# A minibinder for an Arm DNA-binding domain

## The starting interface

The starting design was a 94-residue minibinder that laid its β-sheet against the strands of its target, an Arm DNA-binding domain-containing protein from Sphingomonadaceae.

Target sequence, possibly one domain of the protein: MAMPTTTINQRTVDRCWTNSRELLLWDDILRGFGVRVTGTGTKAYVFQYRLGGRESRTRRYTIGRHGSPWNATKARSEAERLAQMVASKQELEVRVVSF

Starting binder sequence: MLKELAKAIKKALKDYDLEVDRDDDGDIQFTFYIEGENDEERDEIKREIFREFIKVVEEFYKEKGLKNLKFEYIEVRSNKDVLTFTLPKRILEQ

Predicted structure:
Amino acid sequence: MAMPTTTINQRTVDRCWTNSRELLLWDDILRGFGVRVTGTGTKAYVFQYRLGGRESRTRRYTIGRHGSPWNATKARSEAERLAQMVASKQELEVRVVSF
Amino acid sequence: MLKELAKAIKKALKDYDLEVDRDDDGDIQFTFYIEGENDEERDEIKREIFREFIKVVEEFYKEKGLKNLKFEYIEVRSNKDVLTFTLPKRILEQ
């Protein structure tokens, strides 16, 4: 349990910072939802999940940078949508060129 | 050789707002942040990035004499204003 967790909301995102190269804060409500903060102060909402359930691989996708149009509320909504798609084993919203 | 391919991609698409990260499994993710006034404008930019990305991968394979390029191994994901490509380590398997 070395990974920091907190409730991701406007207040916690506004206050987070790091003097390291990167800080990852994970939401304590929605598994996989988080905020990536860089040493330069950029904050981006992310969603992390496992490919094929509990197999060996994880994926981390950036929802969007904190600001406009993304805030903690909108990013949580998007993370919930992604979590539902993963749970039902639906293909994520991706445009793939068939060959 | 995966880092070499990632550098080639980063160089070729350097004018886009691009972040490159390595995930826990060693795969490399390319995150493009897309500015546009509406979804249609953003989608057009996404399609342009997609074409350029794939072209760089193809040219890299040609230059290095690599075979068995499997485009289905490249994971592509998008939301409103973000486009993400994931290059798995196995993309370079011969």

The structures and the changes in binding described here were all predicted by computer, and none was measured.

The binder presented acidic side chains to a face rich in arginine. Its Asp17 formed a salt bridge with target Arg65, Glu19 with target Arg36 and Arg65, and Asp23 and Asp27 with target Arg59. On the binder's second strand, Thr31 and Tyr33 rested against target Thr62. On its third, Glu75 paired with target Arg59, and Arg77 lay against target Tyr61, Leu82 and Leu92.

## The acidic patch and the third strand

The first variant put alanine in place of binder Asp17 and tyrosine in place of Ser78, and it was predicted to bind worse than the starting design. Alanine could not keep the salt bridge to target Arg65, while tyrosine added a large ring where serine had made no consistent contact. The variant could not be placed reliably on the target, so its new contacts were unknown.

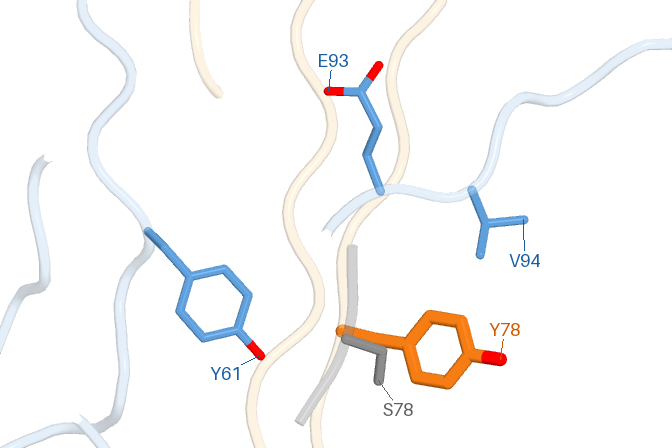
Tyrosine in place of binder Ser78 near target Tyr61, Glu93 and Val94, with the old side chain in gray, the new one in orange and target residues in blue. Dashes in these pictures mark polar contacts in a single prediction; the text counts only contacts that most of the models share.

With leucine in place of both Val76 and Val82 of the binder, predicted affinity decreased. Val76 had only grazed target Val94 and Arg95, and Val82 had grazed target Thr62, Ile63 and Gly64. No dependable model of the complex emerged. Valine's branched side chain suits β-strands, so the leucines may have supported the sheet less well.

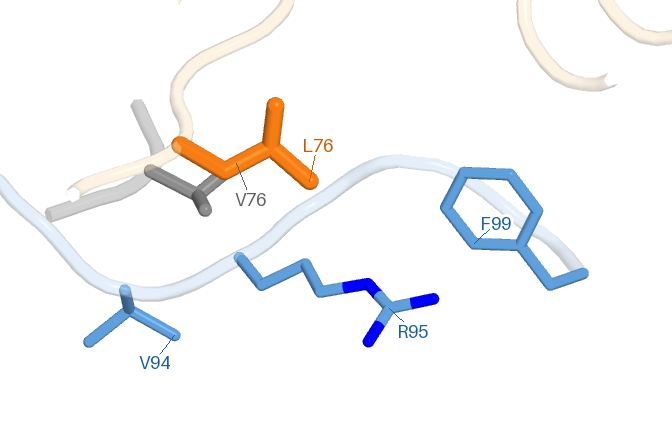
Leucine in place of binder Val76, with target Val94, Arg95 and Phe99.

Arginine in place of binder Tyr33, combined with histidine in place of Arg77, was predicted to be severely damaging. Tyr33 had covered target Thr62 and Arg65, and Arg77 had reached across target Tyr61, Leu82 and Leu92. The new arrangement was uncertain. A positive charge beside target Arg65 was a plausible liability, although the effects of the two mutations could not be separated.

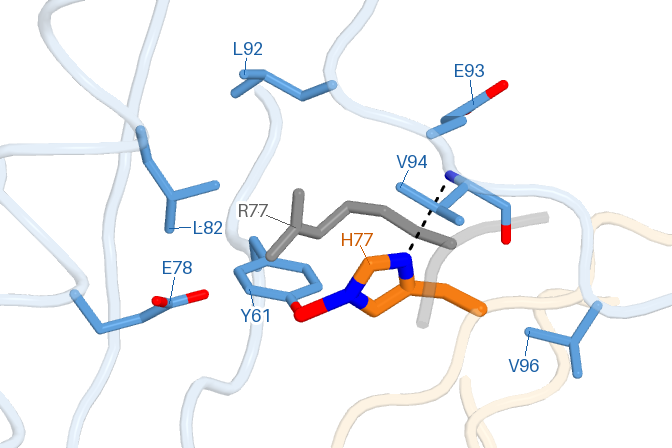
Histidine in place of binder Arg77, among target residues including Tyr61, Leu82 and Leu92.

Computed binding went down with leucine in place of binder Asp17 and asparagine in place of Asp23. The aspartates had paired with target Arg65 and Arg59, respectively, and neither replacement carried a charge. Weaker electrostatic attraction was a reasonable inference, but there was no trustworthy structure to check it against.

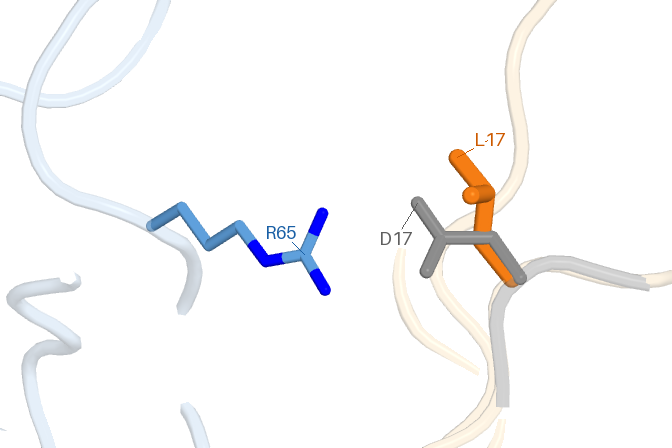
Leucine in place of binder Asp17 beside target Arg65, with the variant laid onto the earlier design's pose.

A variant with glutamate in place of binder Asp17 and tryptophan in place of Arg90 was predicted to bind worse. Glutamate preserved the charge that had paired with target Arg65, and Arg90 had sat in a loop without a regular partner on the target. With the variant's position unresolved, the contacts did not explain the loss.

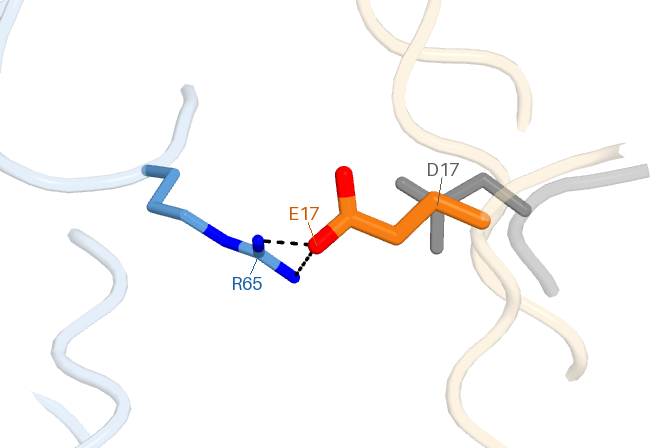
Glutamate in place of binder Asp17, beside target Arg65.

Serine in place of binder Asp21, together with asparagine in place of Arg77, left predicted affinity about the same. Serine, like the aspartate, only brushed target Arg36. Asn77 stayed on target Tyr61 but exchanged Leu82 and Leu92 for Glu93. The binder shifted, gaining a salt bridge from its Asp24 to target Arg60 while losing those from Glu19 to target Arg65 and from Asp27 to target Arg59. The gains and losses may have cancelled, and the variant was not kept.

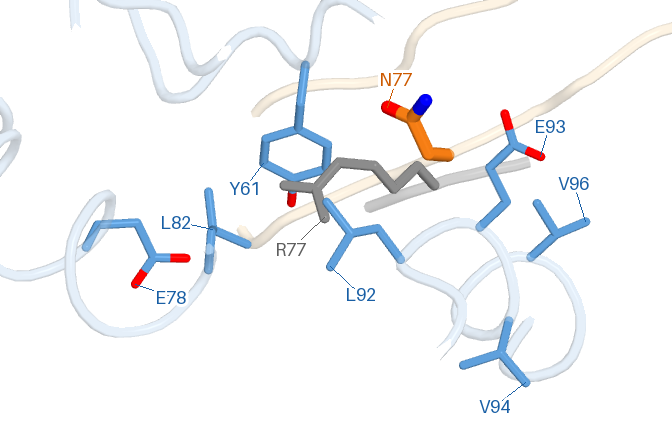
Asparagine in place of binder Arg77, among target residues including Tyr61, Leu82, Leu92 and Glu93.

With tryptophan in place of binder Glu75 and tyrosine in place of Val82, computed binding went down sharply. Glu75 had supplied a salt bridge to target Arg59 and a hydrogen bond to target Tyr61, whereas Val82 had made only glancing contact. Two bulky rings may have crowded the interface, but the modelled complex was too uncertain to implicate either.

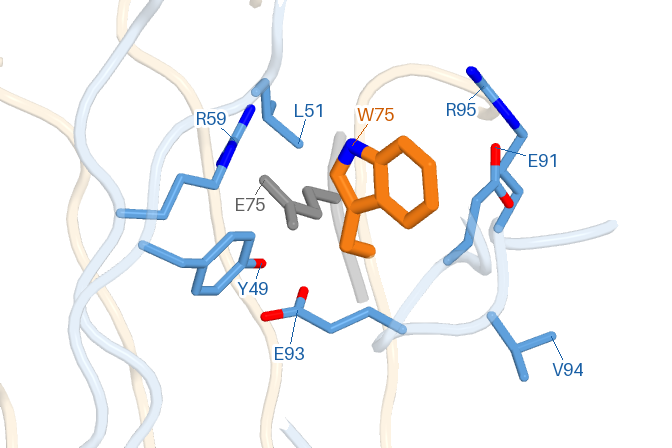
Tryptophan in place of binder Glu75, among target residues including Tyr49, Arg59, Glu93 and Arg95.

The next variant had tyrosine in place of binder Glu75 and glutamine in place of Arg77, and it was predicted to bind far better than the starting design. Tyr75 gave up the glutamate's partners to lie against target Glu93 and Arg95, hydrogen bonding to the latter. Gln77 stayed against target Tyr61, traded the leucines for Glu93, and formed a hydrogen bond to target Tyr49. Binder Phe50 also came to rest on target Phe99, and binder Ile54 and Phe71 on target Val96. The binder thus engaged more of the target's C-terminal segment, and this variant became the best design so far.

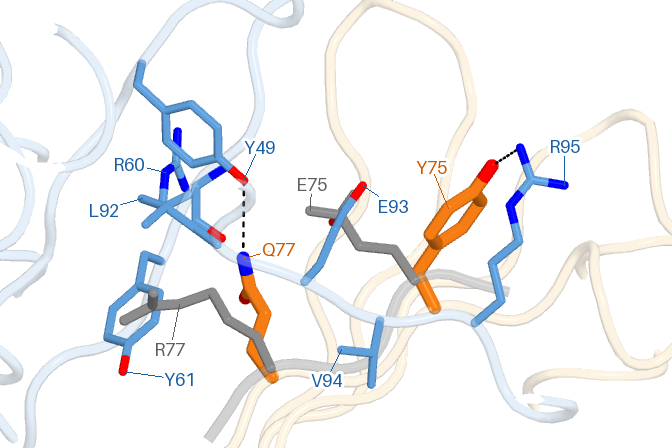
Tyrosine in place of binder Glu75 and glutamine in place of Arg77, with target residues including Tyr49, Tyr61, Glu93 and Arg95.

When glutamate was put back in place of binder Tyr75, with Gln77 retained, predicted affinity decreased greatly. The glutamate formed salt bridges with target Arg57 and Arg59 and touched Val94, but the contacts with target Glu93 and Arg95 disappeared. Binder Asp27 also lost its bridge to target Arg59, perhaps through competition between the acids. This reversion isolated the importance of Tyr75, which was kept, and suggested that its fit along the target's long side chains was worth more here than additional charge pairing.

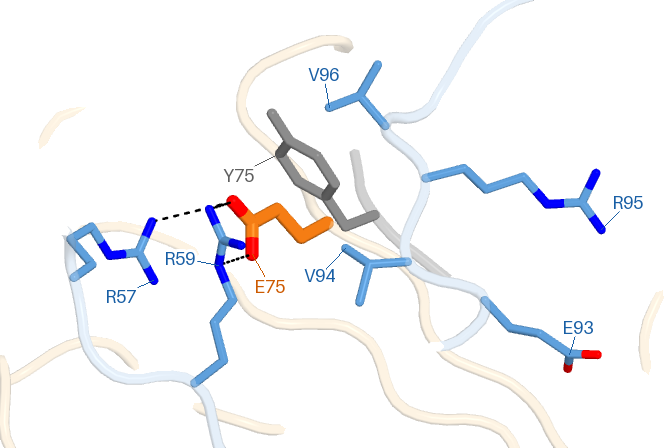
Glutamate in place of binder Tyr75, with target residues including Arg57, Arg59, Glu93 and Arg95.

## The face of the sheet and its edges

Serine in place of binder Asp21, this time alone, was predicted to be tolerated, with no clear gain. The aspartate had sat near the like charge of target Glu22, which serine merely brushed. Binder Asp24 gained a salt bridge to target Arg60 and Tyr33 a hydrogen bond to target Arg36, while Lys80 left target Pro69. Relieving the apparent repulsion brought no net benefit, and Asp21 stayed.

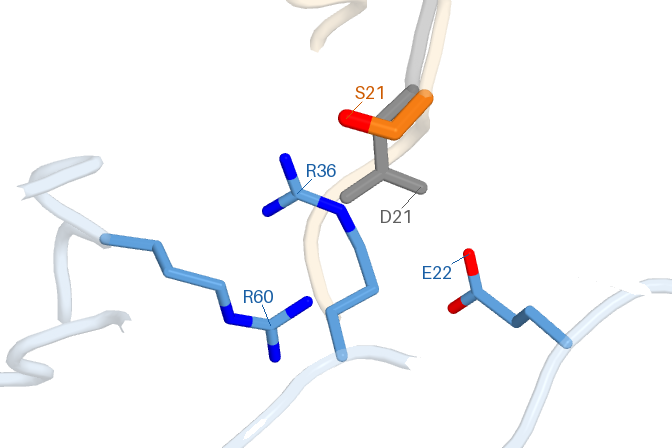
Serine in place of binder Asp21, with target Glu22, Arg36 and Arg60.

Isoleucine in place of binder Thr31 was predicted to be advantageous. Both residues rested on target Thr62, and both have the β-branched shape that favors a strand. Isoleucine is larger and lacks the hydroxyl, so it probably offered a better nonpolar surface. Elsewhere, binder Tyr33 gained a hydrogen bond to target Arg36, while some packing against target Pro69, Val96 and Phe99 was lost. Ile31 joined Tyr75 and Gln77 in the best design so far.

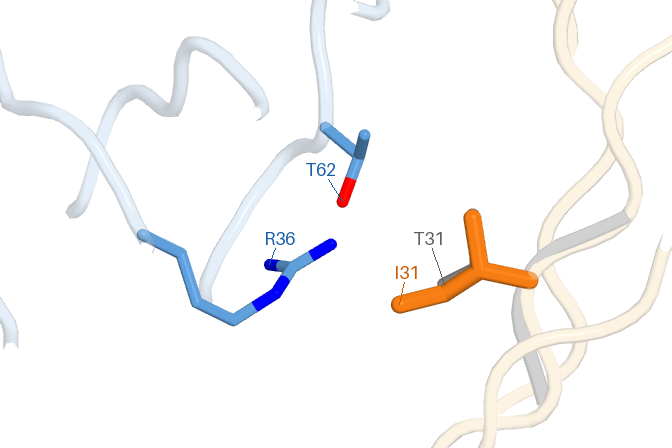
Isoleucine in place of binder Thr31, with target Arg36 and Thr62.

Predicted affinity decreased with glutamate in place of binder Asp24 and methionine in place of Ile74. Glu24 kept a hydrogen bond to target Gln48 but lost the salt bridge to target Arg60. Met74 preserved the backbone hydrogen bond with target Val96 and added packing against Val96 and Phe99, yet binder Phe50 lost its own contact with that valine. The methionine may therefore have displaced an existing interaction, though either mutation could have caused the decline.

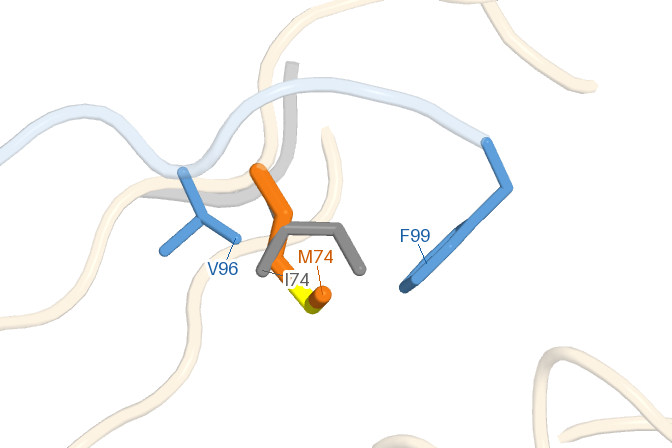
Methionine in place of binder Ile74, with target Val96 and Phe99.

Alanine in place of binder Ser78 left computed binding essentially unchanged. Each residue made only slight contact with target Tyr61, which suggested that the serine hydroxyl contributed little. The mutation was not carried forward.

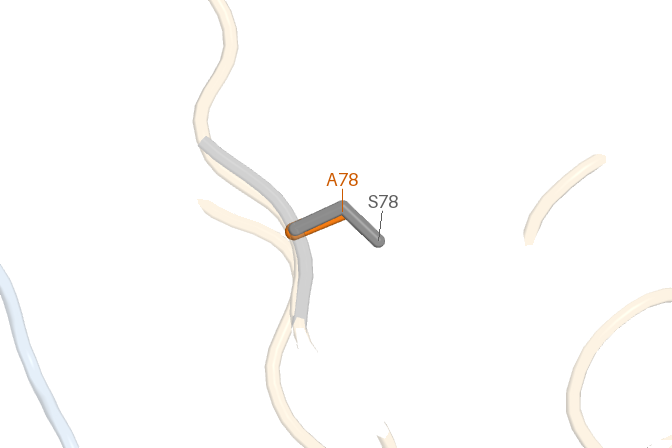
Alanine in place of binder Ser78, with no target residue close enough to be drawn.

With proline in place of binder Asp23, the design was predicted to bind about as well as before. In the best design so far, Asp23 only skimmed target Thr58, Arg59 and Arg60, so there may have been little to lose. Proline settled against target Arg60, and binder Asp24 gained a hydrogen bond to target Thr58, but the links from Asp25 to target Arg57 and from Tyr33 to target Arg36 broke. Proline was not adopted.

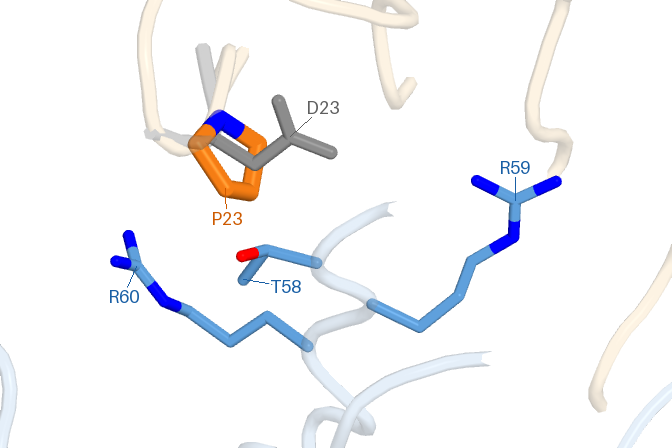
Proline in place of binder Asp23, with target Thr58, Arg59 and Arg60.

Leucine in place of binder Asp27, paired with methionine in place of Asn79, was predicted to be very damaging. Asp27 had bridged target Arg57 and Arg59, whereas leucine scarcely reached Arg59. Asn79 had hydrogen bonded to the backbone of target Ile63, whereas methionine leaned on target Leu82. The bond from binder Gln77 to target Tyr49 and the salt bridges of binder Asp21 and Asp25 also vanished. New packing, including some against target Trp70, apparently could not replace this polar network.

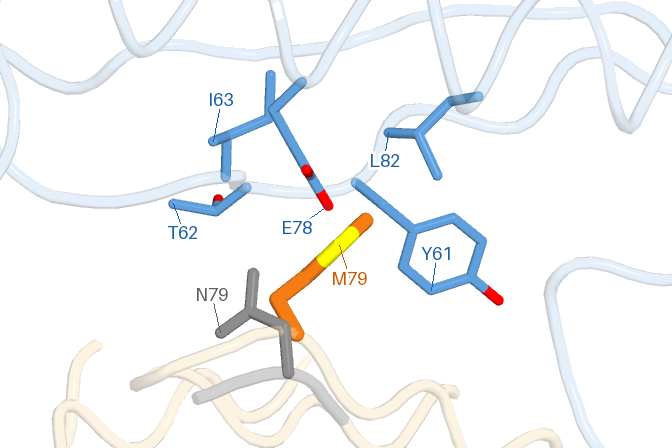
Methionine in place of binder Asn79, with target residues including Tyr61, Ile63 and Leu82.

A variant carrying tyrosine in place of binder Phe50 and glutamine in place of Val76 was predicted to bind far worse. Phe50, on the second helix, had touched target Val96, but tyrosine found no lasting partner. Gln76 lay against target Tyr61 and Glu93 and lacked the backbone hydrogen bond that valine had made with target Val94. The neighboring backbone bond between binder Ile74 and target Val96 broke too. This loss of strand pairing was a likely cause, although it could not be assigned to one mutation.

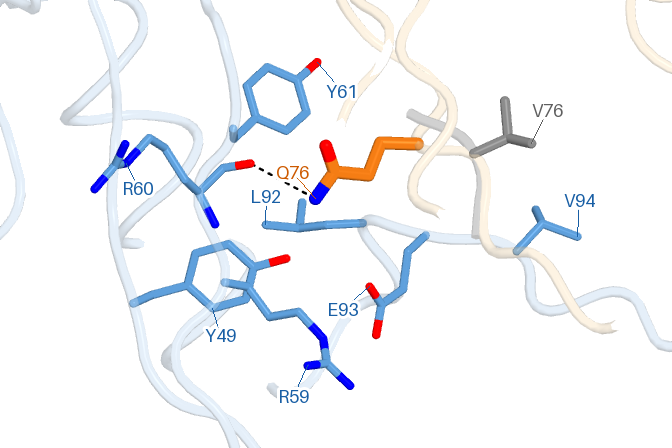
Glutamine in place of binder Val76, with target residues including Tyr61, Glu93 and Val94.

## The first strand and the loops

Computed binding went up with glutamate in place of both Asp23 and Phe71 of the binder. One methylene longer than the aspartate, Glu23 turned a marginal contact into packing and a salt bridge with target Arg59, plus a hydrogen bond to the backbone of target Arg60. Binder Ser78 also gained a backbone hydrogen bond to target Tyr61. Position 71 had no consistent target contact before or after. The contacts pointed to Glu23, but it was not tested alone, and both mutations entered the best design so far.

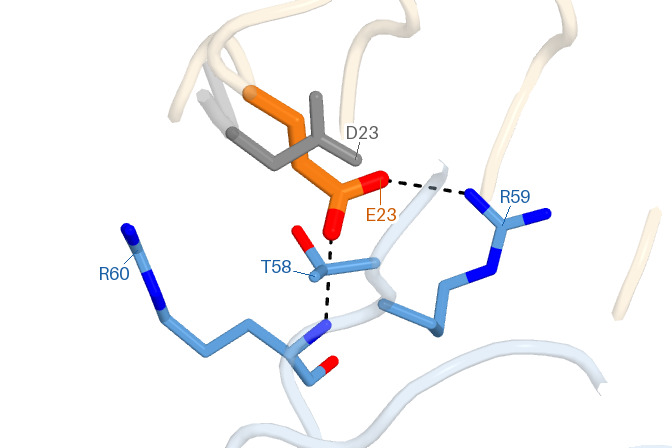
Glutamate in place of binder Asp23, with target Thr58, Arg59 and Arg60.

Glutamate in place of binder Lys80 made little difference to predicted affinity. The lysine had rested on target Pro69, and the glutamate instead formed a salt bridge with target Lys74. Binder Asp25 and Asp27 meanwhile lost their bridges to target Arg57, possibly offsetting the gain. Lys80 was retained.

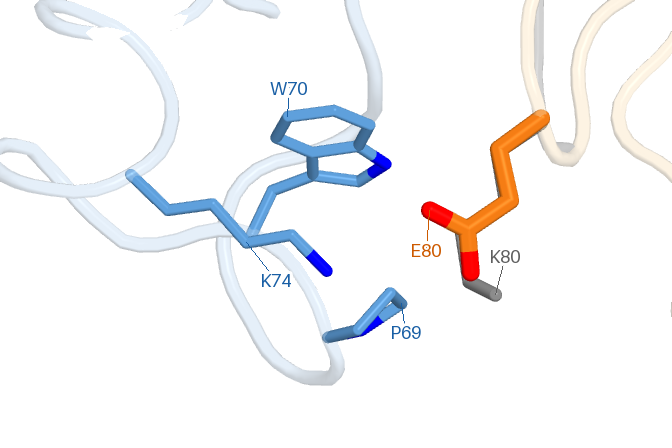
Glutamate in place of binder Lys80, with target Pro69, Trp70 and Lys74.

## The interface as a whole

The best design overall differed from the start by Glu23, Ile31, Glu71, Tyr75 and Gln77. It was predicted to bind far better than the starting design, and its interface was modelled with confidence.

Final binder sequence: MLKELAKAIKKALKDYDLEVDREDDGDIQFIFYIEGENDEERDEIKREIFREFIKVVEEFYKEKGLKNLKEEYIYVQSNKDVLTFTLPKRILEQ

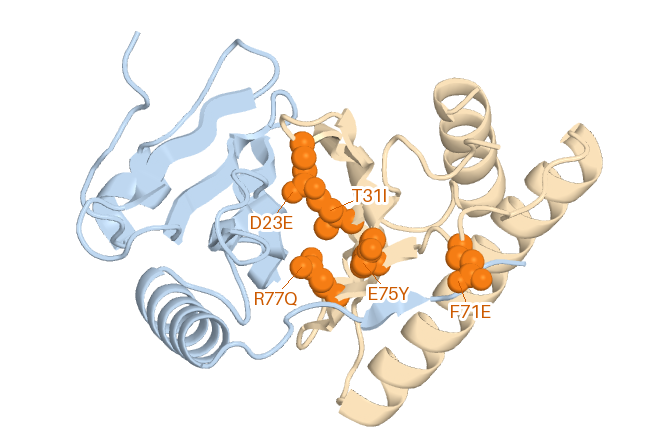
The whole final complex, with the target in pale blue, the binder in pale orange and the side chains that differ from the start as orange spheres.

The predictions favored acidic binder residues opposite the target's arginines: Asp17 and Glu19 facing target Arg65, Glu19 also facing Arg36, and Glu23, Asp25 and Asp27 facing the patch formed by target Arg57 and Arg59. Beside these charges, they favored nonpolar, β-branched Ile31 on target Thr62, with aromatic Tyr33 alongside.

On the binder's third strand, the favored arrangement paired the backbones of Ile74 and Val76 with target Val96 and Val94, supported by binder Phe50 from the helix. Tyrosine at position 75, lying on target Glu93 and Arg95, was strongly preferred to glutamate. The amides of binder Gln77 and Asn79 supplied hydrogen bonds to target Tyr49 and the backbone of target Ile63.

Binder positions 21, 78 and 80 tolerated the single mutations tried. The changes to avoid were inferred mostly from paired mutations: replacing Asp17, putting a positive charge at 33, making 27 and 79 nonpolar, or enlarging the valines at 76 and 82. A new salt bridge was not enough to raise predicted affinity when existing contacts were lost with it, and the predictions favored designs that held the arginine-rich face and the C-terminal strand of the target together.